# Side-chain choices in a minibinder against a bacterial response regulatory domain

An arginine just past the end of a helix was the most distinctive residue of this site, offering both a positive charge and a long stem to pack against. It belonged to a bacterial response regulatory domain-containing protein and lay beside a hydrophobic patch with charged edges. All structures and binding effects described here were predicted, and none was measured.

Target sequence: MPLFNVMVIDDEIDFMETIVNRLQKRNLKAVGVGSGEEALKLIDQESFDVILLDIKMPGGMDGIETLREIKRRQPLAEVILLTGHASVETSIEGMKLGAFDYLLKPMKFEEVLIKMAAAFEKKALHEGKICGAKIQELRRPGDR

Starting binder sequence: MSFEERMQLLQEQLAQAMREIEEEMEENLRELRRAVARGEPAKGSGNMTPEEYAEAIEQDAEKTKKALPVLYALAMIVLIRRHNQ

Predicted starting complex, target first:
């Protein structure tokens, strides 16, 4: 049972399933959804470490709205934006809203893994800081 | 599941995944050879020659083999921290 949990959000179902299947073959816990609405249902049910999010999704919730809700509900989840060449300006907006980074489509699988590793490293360091603060709180001056 | 069992599972999962990367590369190279034998471009090769596409397949596997252990090492660090809380 792998430790970190990945979600892929992309309305291009064949692309999304390809990424998910490759991640699963590498024994990474991964799920895929085709919309922001479906993503938020899963976000309400379990924690995710890294989320790959297509910035340009047709329909009700676009990628920016989805990113905003993800960061509100799971601020420690690291979001990597998947973007086409025409969507780079929207990806810059996503970076300002707290996305970890972006990847240009089409991308190679190792590029996905490299960005995921960097995102997970950031999350792991953040968790270490939270742990350290808890330990310092328990070790009050005078109780030592 | 105990801490030791979780650490061992991660190591076993990484080893299995590393073998799967090799198998995927070999399958893709076999598919390329079949496409060349038919006089057709390989699916996904774009404008690459067969030699360029073979190199791309091999580099994907090589780079994936370098990246994946980093993810697993980070997972192990998180498990160690949680165990030592």
């Amino acid at each position: 049972m792998p430790l970190f949990n990945v979600m892929v959000i992309d309305d291009e179902i064949d692309f999304m399933e390809t990424i998910v299947n490759r991640l699963q073959k590498r024994n990474l816990k991964a799920v895929g959804v085709g919309s922001g609405e479906e993503a938020l249902k899963l976000i309400d049910q379990e924690s995710f470490d890294v989320i790959l999010l297509d910035i340009k999704m047709p329909g009700g919730m676009d990628g920016i709205e989805t990113l905003r809700e993800i960061k509100r509900r799971q601020p420690l989840a690291e979001v990597i934006l998947l973007t086409g060449h025409a969507s780079v300006e929207t990806s810059i907006e996503g970076m300002k809203l707290g996305a970890f980074d972006y990847l240009l489509k089409p991308m190679k699988f190792e590029e996905v893994l490299i960005k995921m590793a960097a995102a997970f490293e950031k999350k792991a360091l953040h968790e270490g800081k939270i742990c350290g603060a808890k330990i310092q709180e328990l070790r009050r001056p005078g109780d030592r | 599941m105990s801490f030791e069992e979780r650490m061992q599972l991660l190591q076993e999962q990484l080893a299995q995944a590393m073998r799967e990367i090799e198998e995927e590369m070999e399958e893709n190279l076999r598919e390329l050879r079949r496409a060349v034998a038919r006089g057709e471009p390989a699916k996904g090769s774009g404008n690459m020659t067969p030699e360029e596409y073979a190199e791309a397949i091999e580099q994907d596997a090589e780079k994936t083999k370098k990246a994946l252990p980093v993810l697993y090492a980070l997972a192990m660090i998180v498990l160690i921290r949680r165990h030592n809380q």

The 85-residue minibinder used two helices. Helix 1 ran past that arginine, Arg26, and its target neighbors Arg22 and Asn27. Helix 2 covered the hydrophobic patch, including target Leu3, Phe4, Leu113 and Ala117. Each design below was made from, and compared with, the best one so far, called the working design.

## 1. Positions 20 and 60

Mutating glutamate 20 to tryptophan and aspartate 60 to arginine was predicted to impair binding severely. Binder Glu20 had only grazed target Lys25, but Asp60 had formed a salt bridge with target Arg22, close to Glu110. An arginine facing Arg22 may have been repelled, although the variant could not be placed reliably and the tryptophan could also have been responsible.

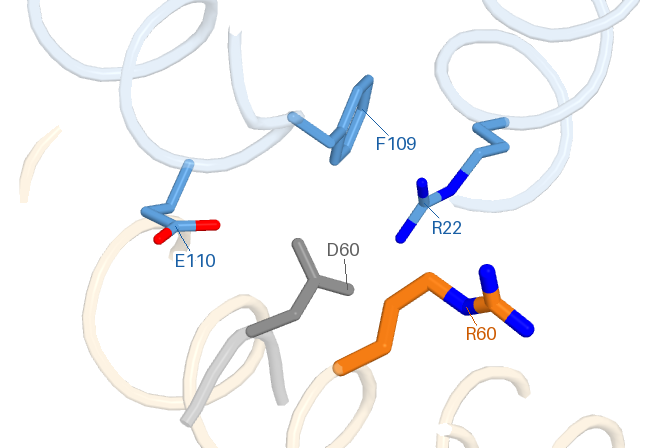
Aspartate 60 to arginine, with the old side chain in gray, the new one in orange, and target Arg22, Phe109 and Glu110 in blue. Dashes in these pictures mark polar contacts in a single prediction; the text follows the consensus of the predictions, so the two can differ.

## 2. Positions 10 and 70

With leucine 10 changed to valine and valine 70 to leucine, predicted binding was greatly reduced. The original residues had made only glancing contact with target Leu3 and Ala117, respectively. Such light contacts did not explain why the variant lacked a credible bound structure.

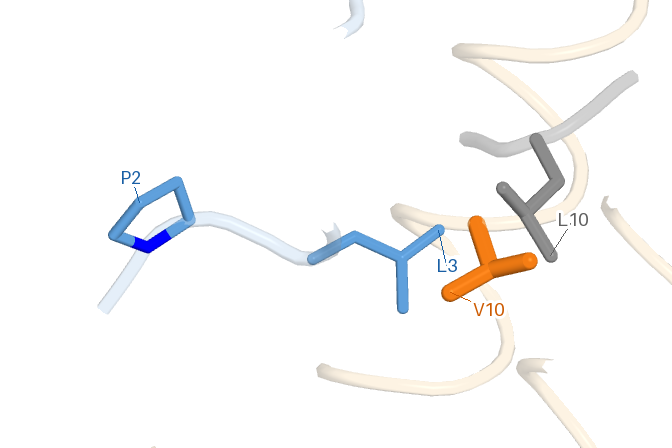
Leucine 10 to valine, beside target Pro2 and Leu3.

## 3. Positions 17 and 74

Alanine 17 to leucine, paired with leucine 74 to isoleucine, sharply reduced predicted binding. Binder Ala17 had rested on target Arg26, and Leu74 on target Ala117, Phe120 and Glu121. Extra bulk at 17 or an altered shape at 74 might have spoiled the fit, but there was no dependable model to distinguish them.

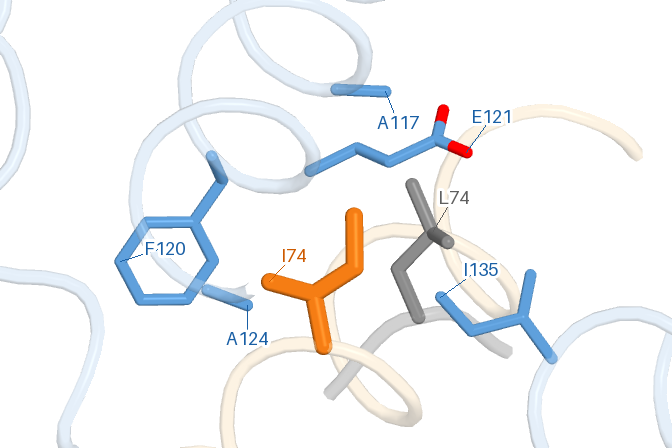
Leucine 74 to isoleucine, among target Ala117, Phe120, Glu121 and Ala124.

## 4. Position 68

The single mutation of leucine 68 to valine was predicted to impair binding greatly. Leu68 had reached from helix 2 to pack against target Arg26, and without it the binder had no convincing placement. Valine is shorter and less suited to helices, so hydrophobic character alone was apparently insufficient here.

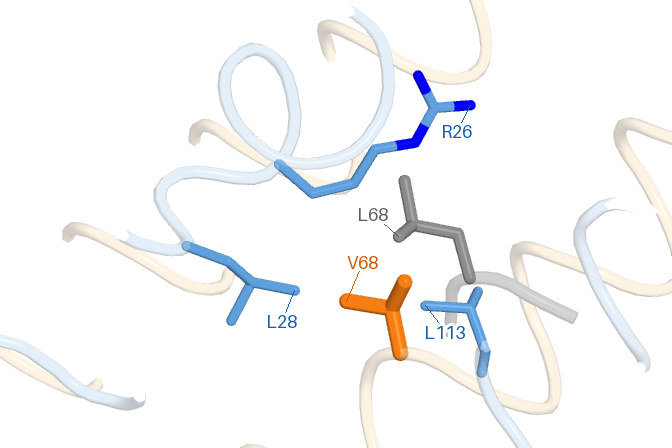
Leucine 68 to valine, near target Arg26, Leu28 and Leu113.

## 5. Positions 60 and 74

This design changed aspartate 60 to histidine and leucine 74 to tryptophan, and predicted binding was strongly reduced. No reliable complex emerged. Histidine removed the negative charge that had paired with target Arg22, while tryptophan may have been too large for the surface around target Ala117 and Phe120.

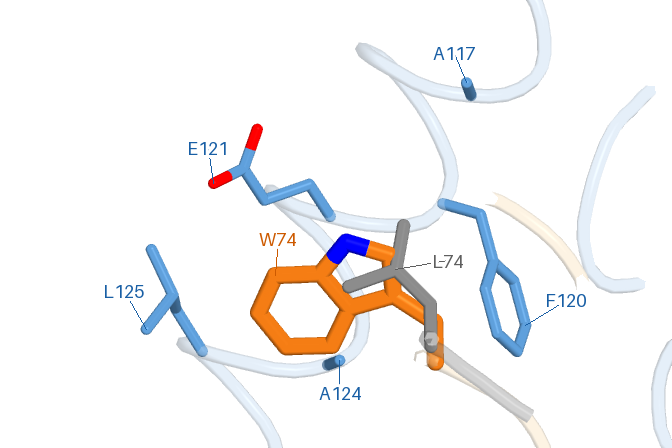
Leucine 74 to tryptophan, overlaid on the working design's pose near target Ala117, Phe120 and Glu121.

## 6. Positions 17 and 67

Changing alanine 17 to glutamine and alanine 67 to tyrosine was predicted to impair binding heavily. The alanines had sat against target Arg26 and Leu113, respectively, and the new contacts were uncertain. A ring at 67 could plausibly have pushed helix 2 away, though that mutation was never tested alone.

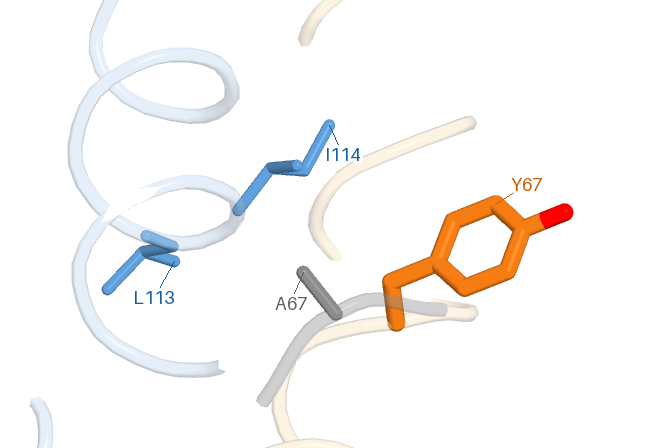
Alanine 67 to tyrosine, superimposed on the working design's pose beside target Leu113 and Ile114.

## 7. Positions 20 and 82

Mutating glutamate 20 to alanine and arginine 82 to leucine was predicted to improve binding. Binder Ala20 still only brushed target Lys25, while Leu82 gave up a salt bridge with target Glu127 and found no lasting partner. Nearby, binder Ile77 gained packing against target Ile130, and binder Val78 and Arg81 against target Lys129.

That packing may have outweighed the lost bridge, but neither mutation could be credited separately. Both entered the working design.

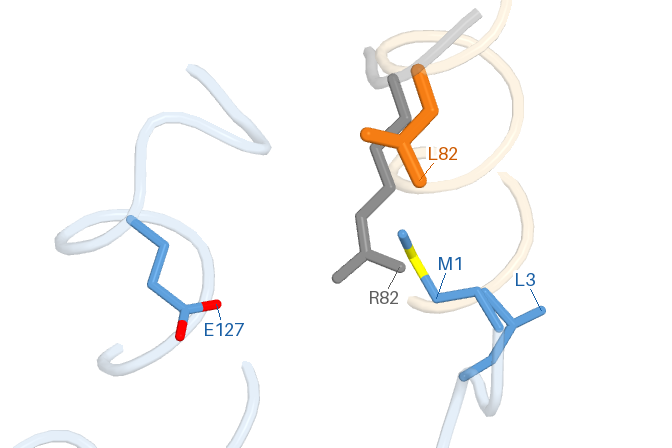
Arginine 82 to leucine, with target Met1, Leu3 and Glu127.

## 8. Positions 21 and 82

Isoleucine 21 to arginine, together with leucine 82 to tyrosine, greatly reduced predicted binding. Binder Ile21 had lain just within reach of target Arg26, while Leu82 had lacked a stable contact. Repulsion between the arginines was one possible cause, but the variant's position was too uncertain to check.

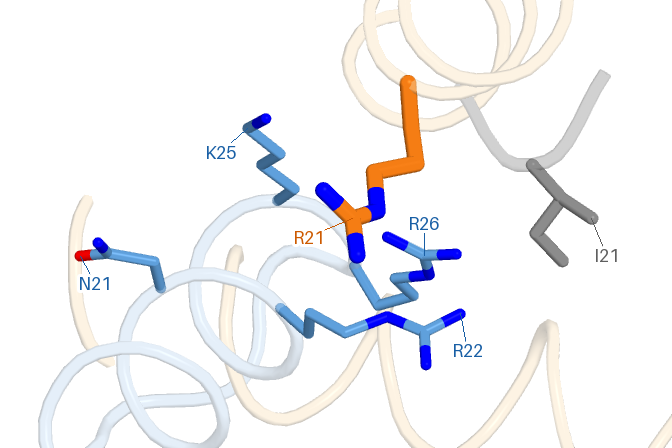
Isoleucine 21 to arginine, overlaid on the working design's pose near target Arg22, Lys25 and Arg26.

## 9. Positions 24 and 78

After mutation of glutamate 24 to aspartate and valine 78 to isoleucine, predicted binding was severely reduced. Binder Glu24 had formed salt bridges with target Arg22 and Arg26, and Val78 had leaned on target Phe120 and Lys129. The variant gave no trustworthy structure. The shorter acid may have fallen short of the arginines, or isoleucine may have crowded its neighbors.

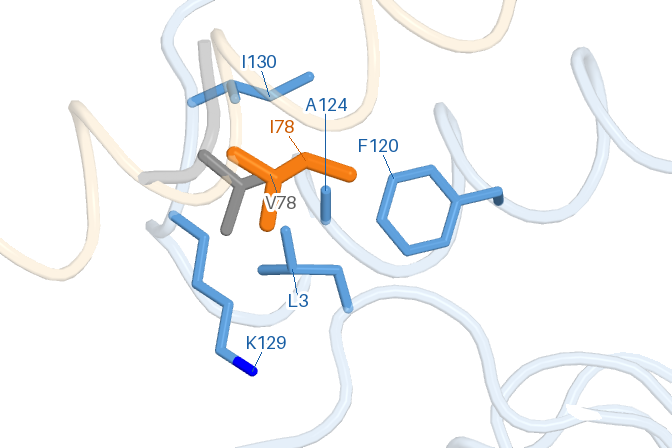
Valine 78 to isoleucine, placed on the working design's pose near target Phe120, Ala124 and Lys129.

## 10. Position 63

Changing lysine 63 to isoleucine was predicted to impair binding sharply. Binder Lys63 had packed against target Glu110 while lying near the like charge of target Lys108. Isoleucine removed that repulsion, yet left no convincing complex, suggesting that a branched hydrophobic residue suited this charged edge poorly.

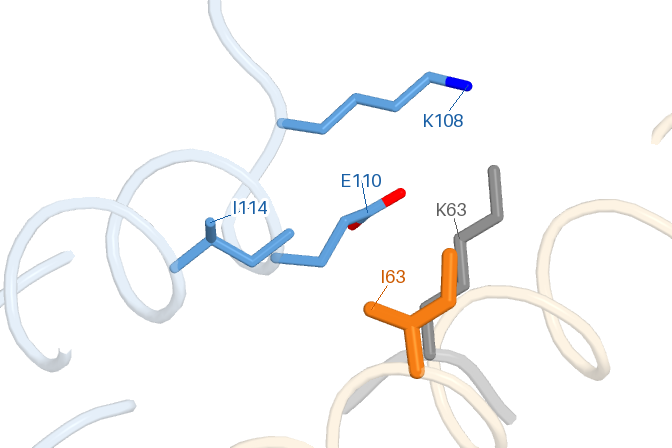
Lysine 63 to isoleucine, near target Lys108, Glu110 and Ile114.

## 11. Positions 17 and 67

This design combined alanine 17 to serine with alanine 67 to lysine, and predicted binding was greatly reduced. What replaced the alanines' packing on target Arg26 and Leu113 could not be modelled reliably. As in design 6, a large residue at 67 may have lacked room, although both designs also altered position 17.

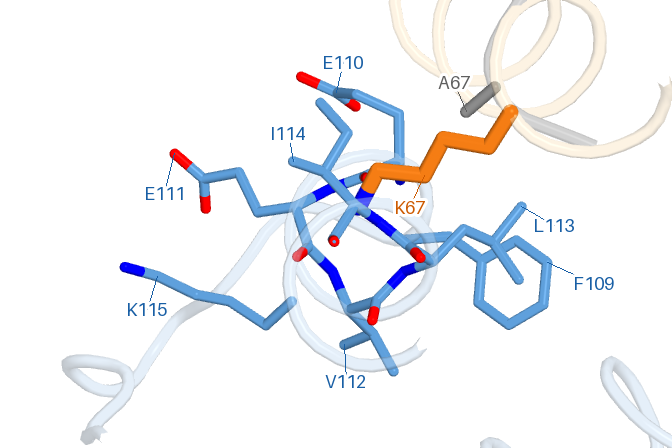
Alanine 67 to lysine, overlaid on the working design's pose beside target Glu110, Leu113 and Ile114.

## 12. Position 21

The single mutation of isoleucine 21 to threonine was predicted to improve binding greatly. Where isoleucine had hardly met target Arg26, Thr21 formed a hydrogen bond with it. A small hydroxyl-bearing side chain probably suited the arginine's polar surroundings better than a hydrocarbon did. Thr21 joined Ala20 and Leu82 in the working design.

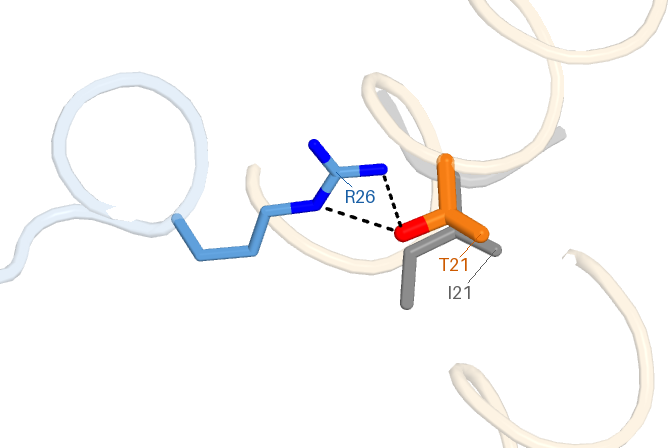
Isoleucine 21 to threonine, next to target Arg26.

## 13. Positions 13 and 71

With glutamine 13 changed to tyrosine and leucine 71 to phenylalanine, predicted binding was reduced. Binder Tyr13 kept the packing and backbone hydrogen bond with target Asn27, but lost glutamine's bond to the backbone of target Met1. Binder Phe71 retained target Phe4, Leu28 and Ala117 and added Met116. The lost bond or a strained fit of either ring may have outweighed the extra packing.

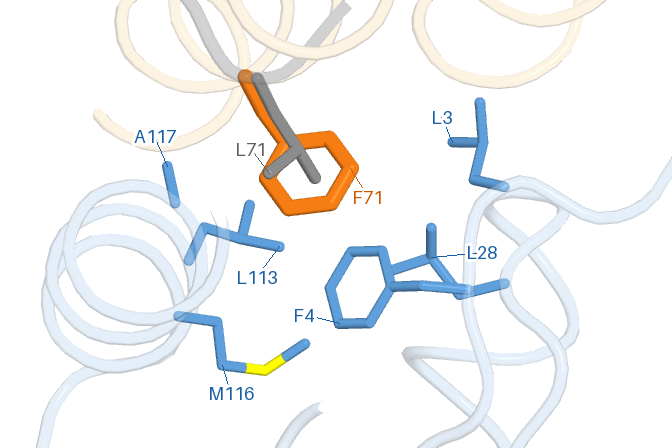
Leucine 71 to phenylalanine, among target Phe4, Leu28, Met116 and Ala117.

## 14. Positions 72 and 74

Tyrosine 72 to glutamine, paired with leucine 74 to valine, left predicted binding essentially unchanged. Binder Gln72 lost tyrosine's hydrogen bond to the backbone of target Arg26 and made no persistent contact, while Val74 still met target Ala117, Phe120 and Glu121. Binder Val70 and Arg81 gained packing on target Ile114 and Leu125, respectively, perhaps offsetting the loss. Neither mutation was kept.

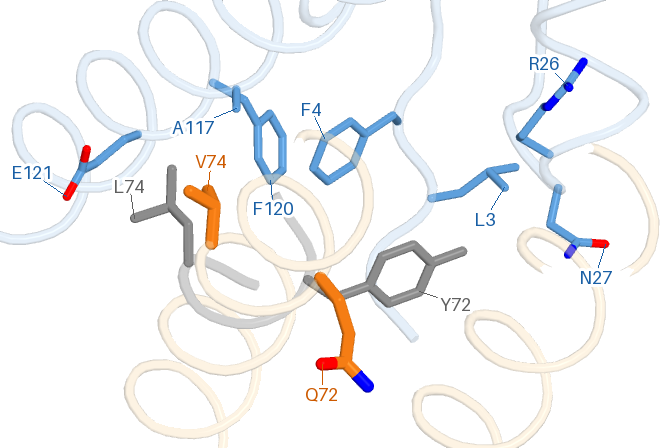
Leucine 74 to valine and tyrosine 72 to glutamine, with target Arg26, Ala117, Phe120 and Glu121.

## 15. Positions 17 and 63

This design changed alanine 17 to aspartate and lysine 63 to aspartate, and predicted binding was improved. Binder Asp17 stayed against target Arg26 and also packed on Asn27, hydrogen bonding to its side chain and backbone. Binder Asp63 turned the like-charge pairing with target Lys108 into a salt bridge, although it now placed an acid against target Glu110.

Elsewhere, binder Gln13 traded its backbone hydrogen bond with target Asn27 for a side-chain one, and binder Val70 and Val78 gained packing on target Ile114 and Glu121. Binder Leu68 lost its packing on target Arg26, and Tyr72 its bond to that residue's backbone. The new polar pairings seemed to be worth these losses, and both aspartates were carried forward.

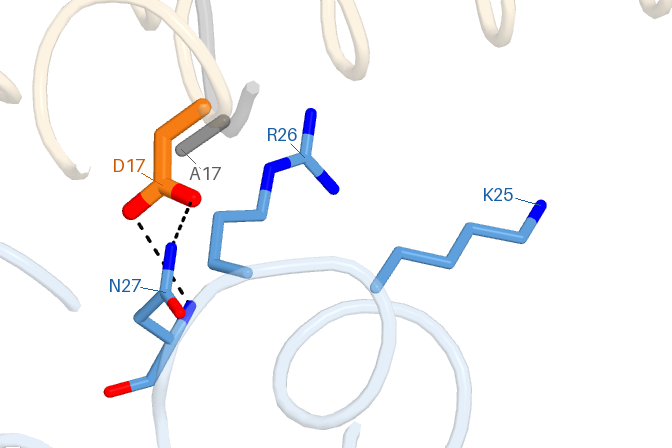
Alanine 17 to aspartate, beside target Lys25, Arg26 and Asn27.

## 16. Positions 17 and 63

Mutating aspartate 17 to alanine and aspartate 63 to glutamate was predicted to impair binding. Binder Ala17 kept only its packing on target Arg26, whereas Glu63 preserved the salt bridge with target Lys108. Binder Gln13, Leu68 and Tyr72 resumed their earlier contacts, while Val78 and Arg81 lost target Glu121 and Leu125. Since the bridge survived, losing Asp17's bonds to target Asn27 seemed the likelier cause, though this was not isolated.

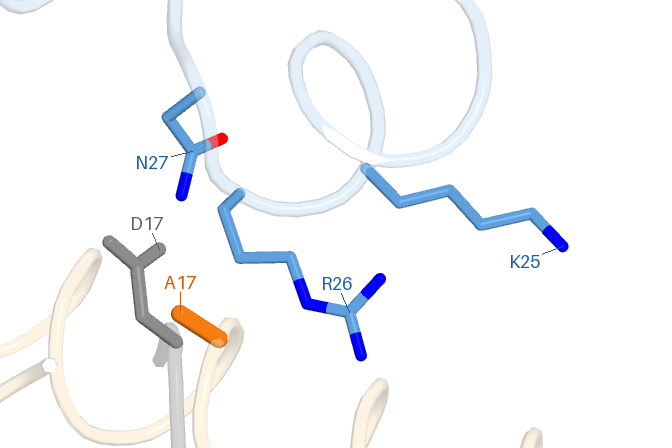
Aspartate 17 to alanine, beside target Lys25, Arg26 and Asn27.

## 17. Position 64

Threonine 64 to leucine strongly reduced predicted binding. Binder Thr64 had packed against target Phe109, and although leucine often pairs well with aromatic rings, this variant had no reliable placement. The space may have accommodated only a compact side chain.

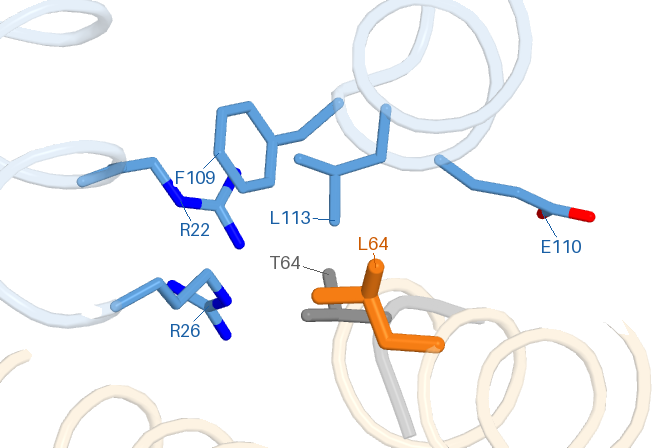
Threonine 64 to leucine, among target Arg22, Arg26, Phe109 and Leu113.

## 18. Position 13

Changing glutamine 13 to serine was predicted to impair binding severely. Ser13 still packed against and hydrogen bonded to target Asn27, but no longer reached the backbone of target Met1. Binder Gln16 and Asp17 also lost bonds to the Asn27 side chain, and Val70 lost target Ile114. Glutamine's length and amide probably helped hold this polar network together.

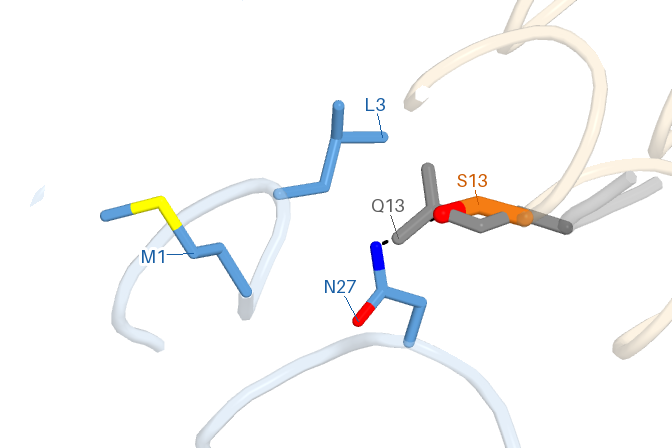
Glutamine 13 to serine, near target Met1, Leu3 and Asn27.

## 19. Positions 17 and 81

With aspartate 17 changed to lysine and arginine 81 to methionine, predicted binding was greatly reduced. Binder Asp17 had engaged target Arg26 and Asn27, and Arg81 had rested on target Leu125. Lysine's side chain cannot accept hydrogen bonds as aspartate's does and may have been repelled by Arg26, but with no dependable complex, the methionine's part remained unknown.

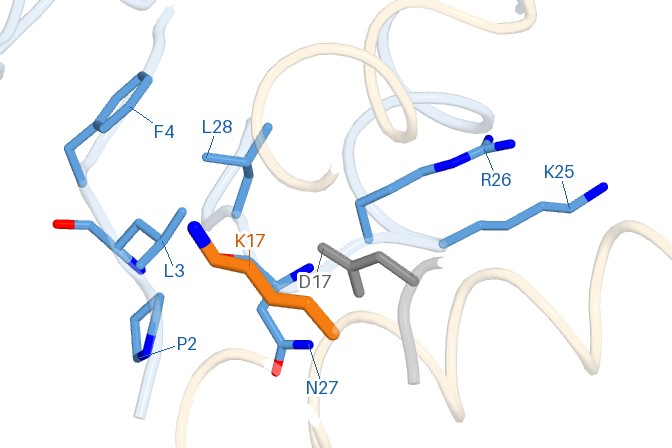
Aspartate 17 to lysine, superimposed on the working design's pose near target Lys25, Arg26 and Asn27.

## What the predictions favored

Design 15 was the best overall, with a confidently modelled interface and predicted binding greatly improved over the start. It carried alanine 17 to aspartate, glutamate 20 to alanine, isoleucine 21 to threonine, lysine 63 to aspartate and arginine 82 to leucine.

Final binder sequence: MSFEERMQLLQEQLAQDMRATEEEMEENLRELRRAVARGEPAKGSGNMTPEEYAEAIEQDAEDTKKALPVLYALAMIVLIRLHNQ

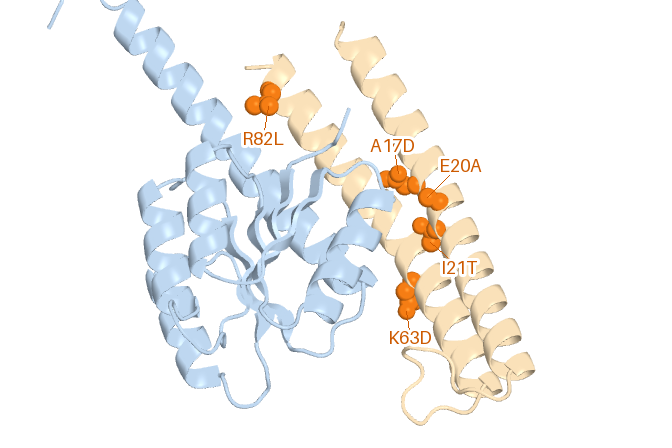
The whole final complex, with the target in pale blue, the binder in pale orange and the side chains that differ from the start as orange spheres.

On binder helix 1, the predictions favored polar side chains of the appropriate length: Gln13 spanning target Met1 and Asn27, Asp17 bonding to Asn27, Thr21 bonding to Arg26, and Glu24 bridging Arg22 and Arg26. On helix 2, they favored aspartates at 60 and 63, opposite target Arg22 and Lys108.

Further along helix 2, they favored modestly sized packing residues: Thr64 on target Phe109, Ala67 and Leu68 on target Leu113, Leu71 on target Leu3, Phe4 and Ala117, and Val78 on target Ala124 and Leu125. Position 74 accepted leucine or, alongside Gln72, valine, and the salt bridge from 82 was dispensable.

The clearest things to avoid, each predicted to impair binding on its own, were serine at 13, isoleucine at 63, leucine at 64 and valine at 68. Paired mutations argued more tentatively against positive charge at 17, 21 or 60, a shorter acid at 24, and added bulk at 67, 71, 74 or 78.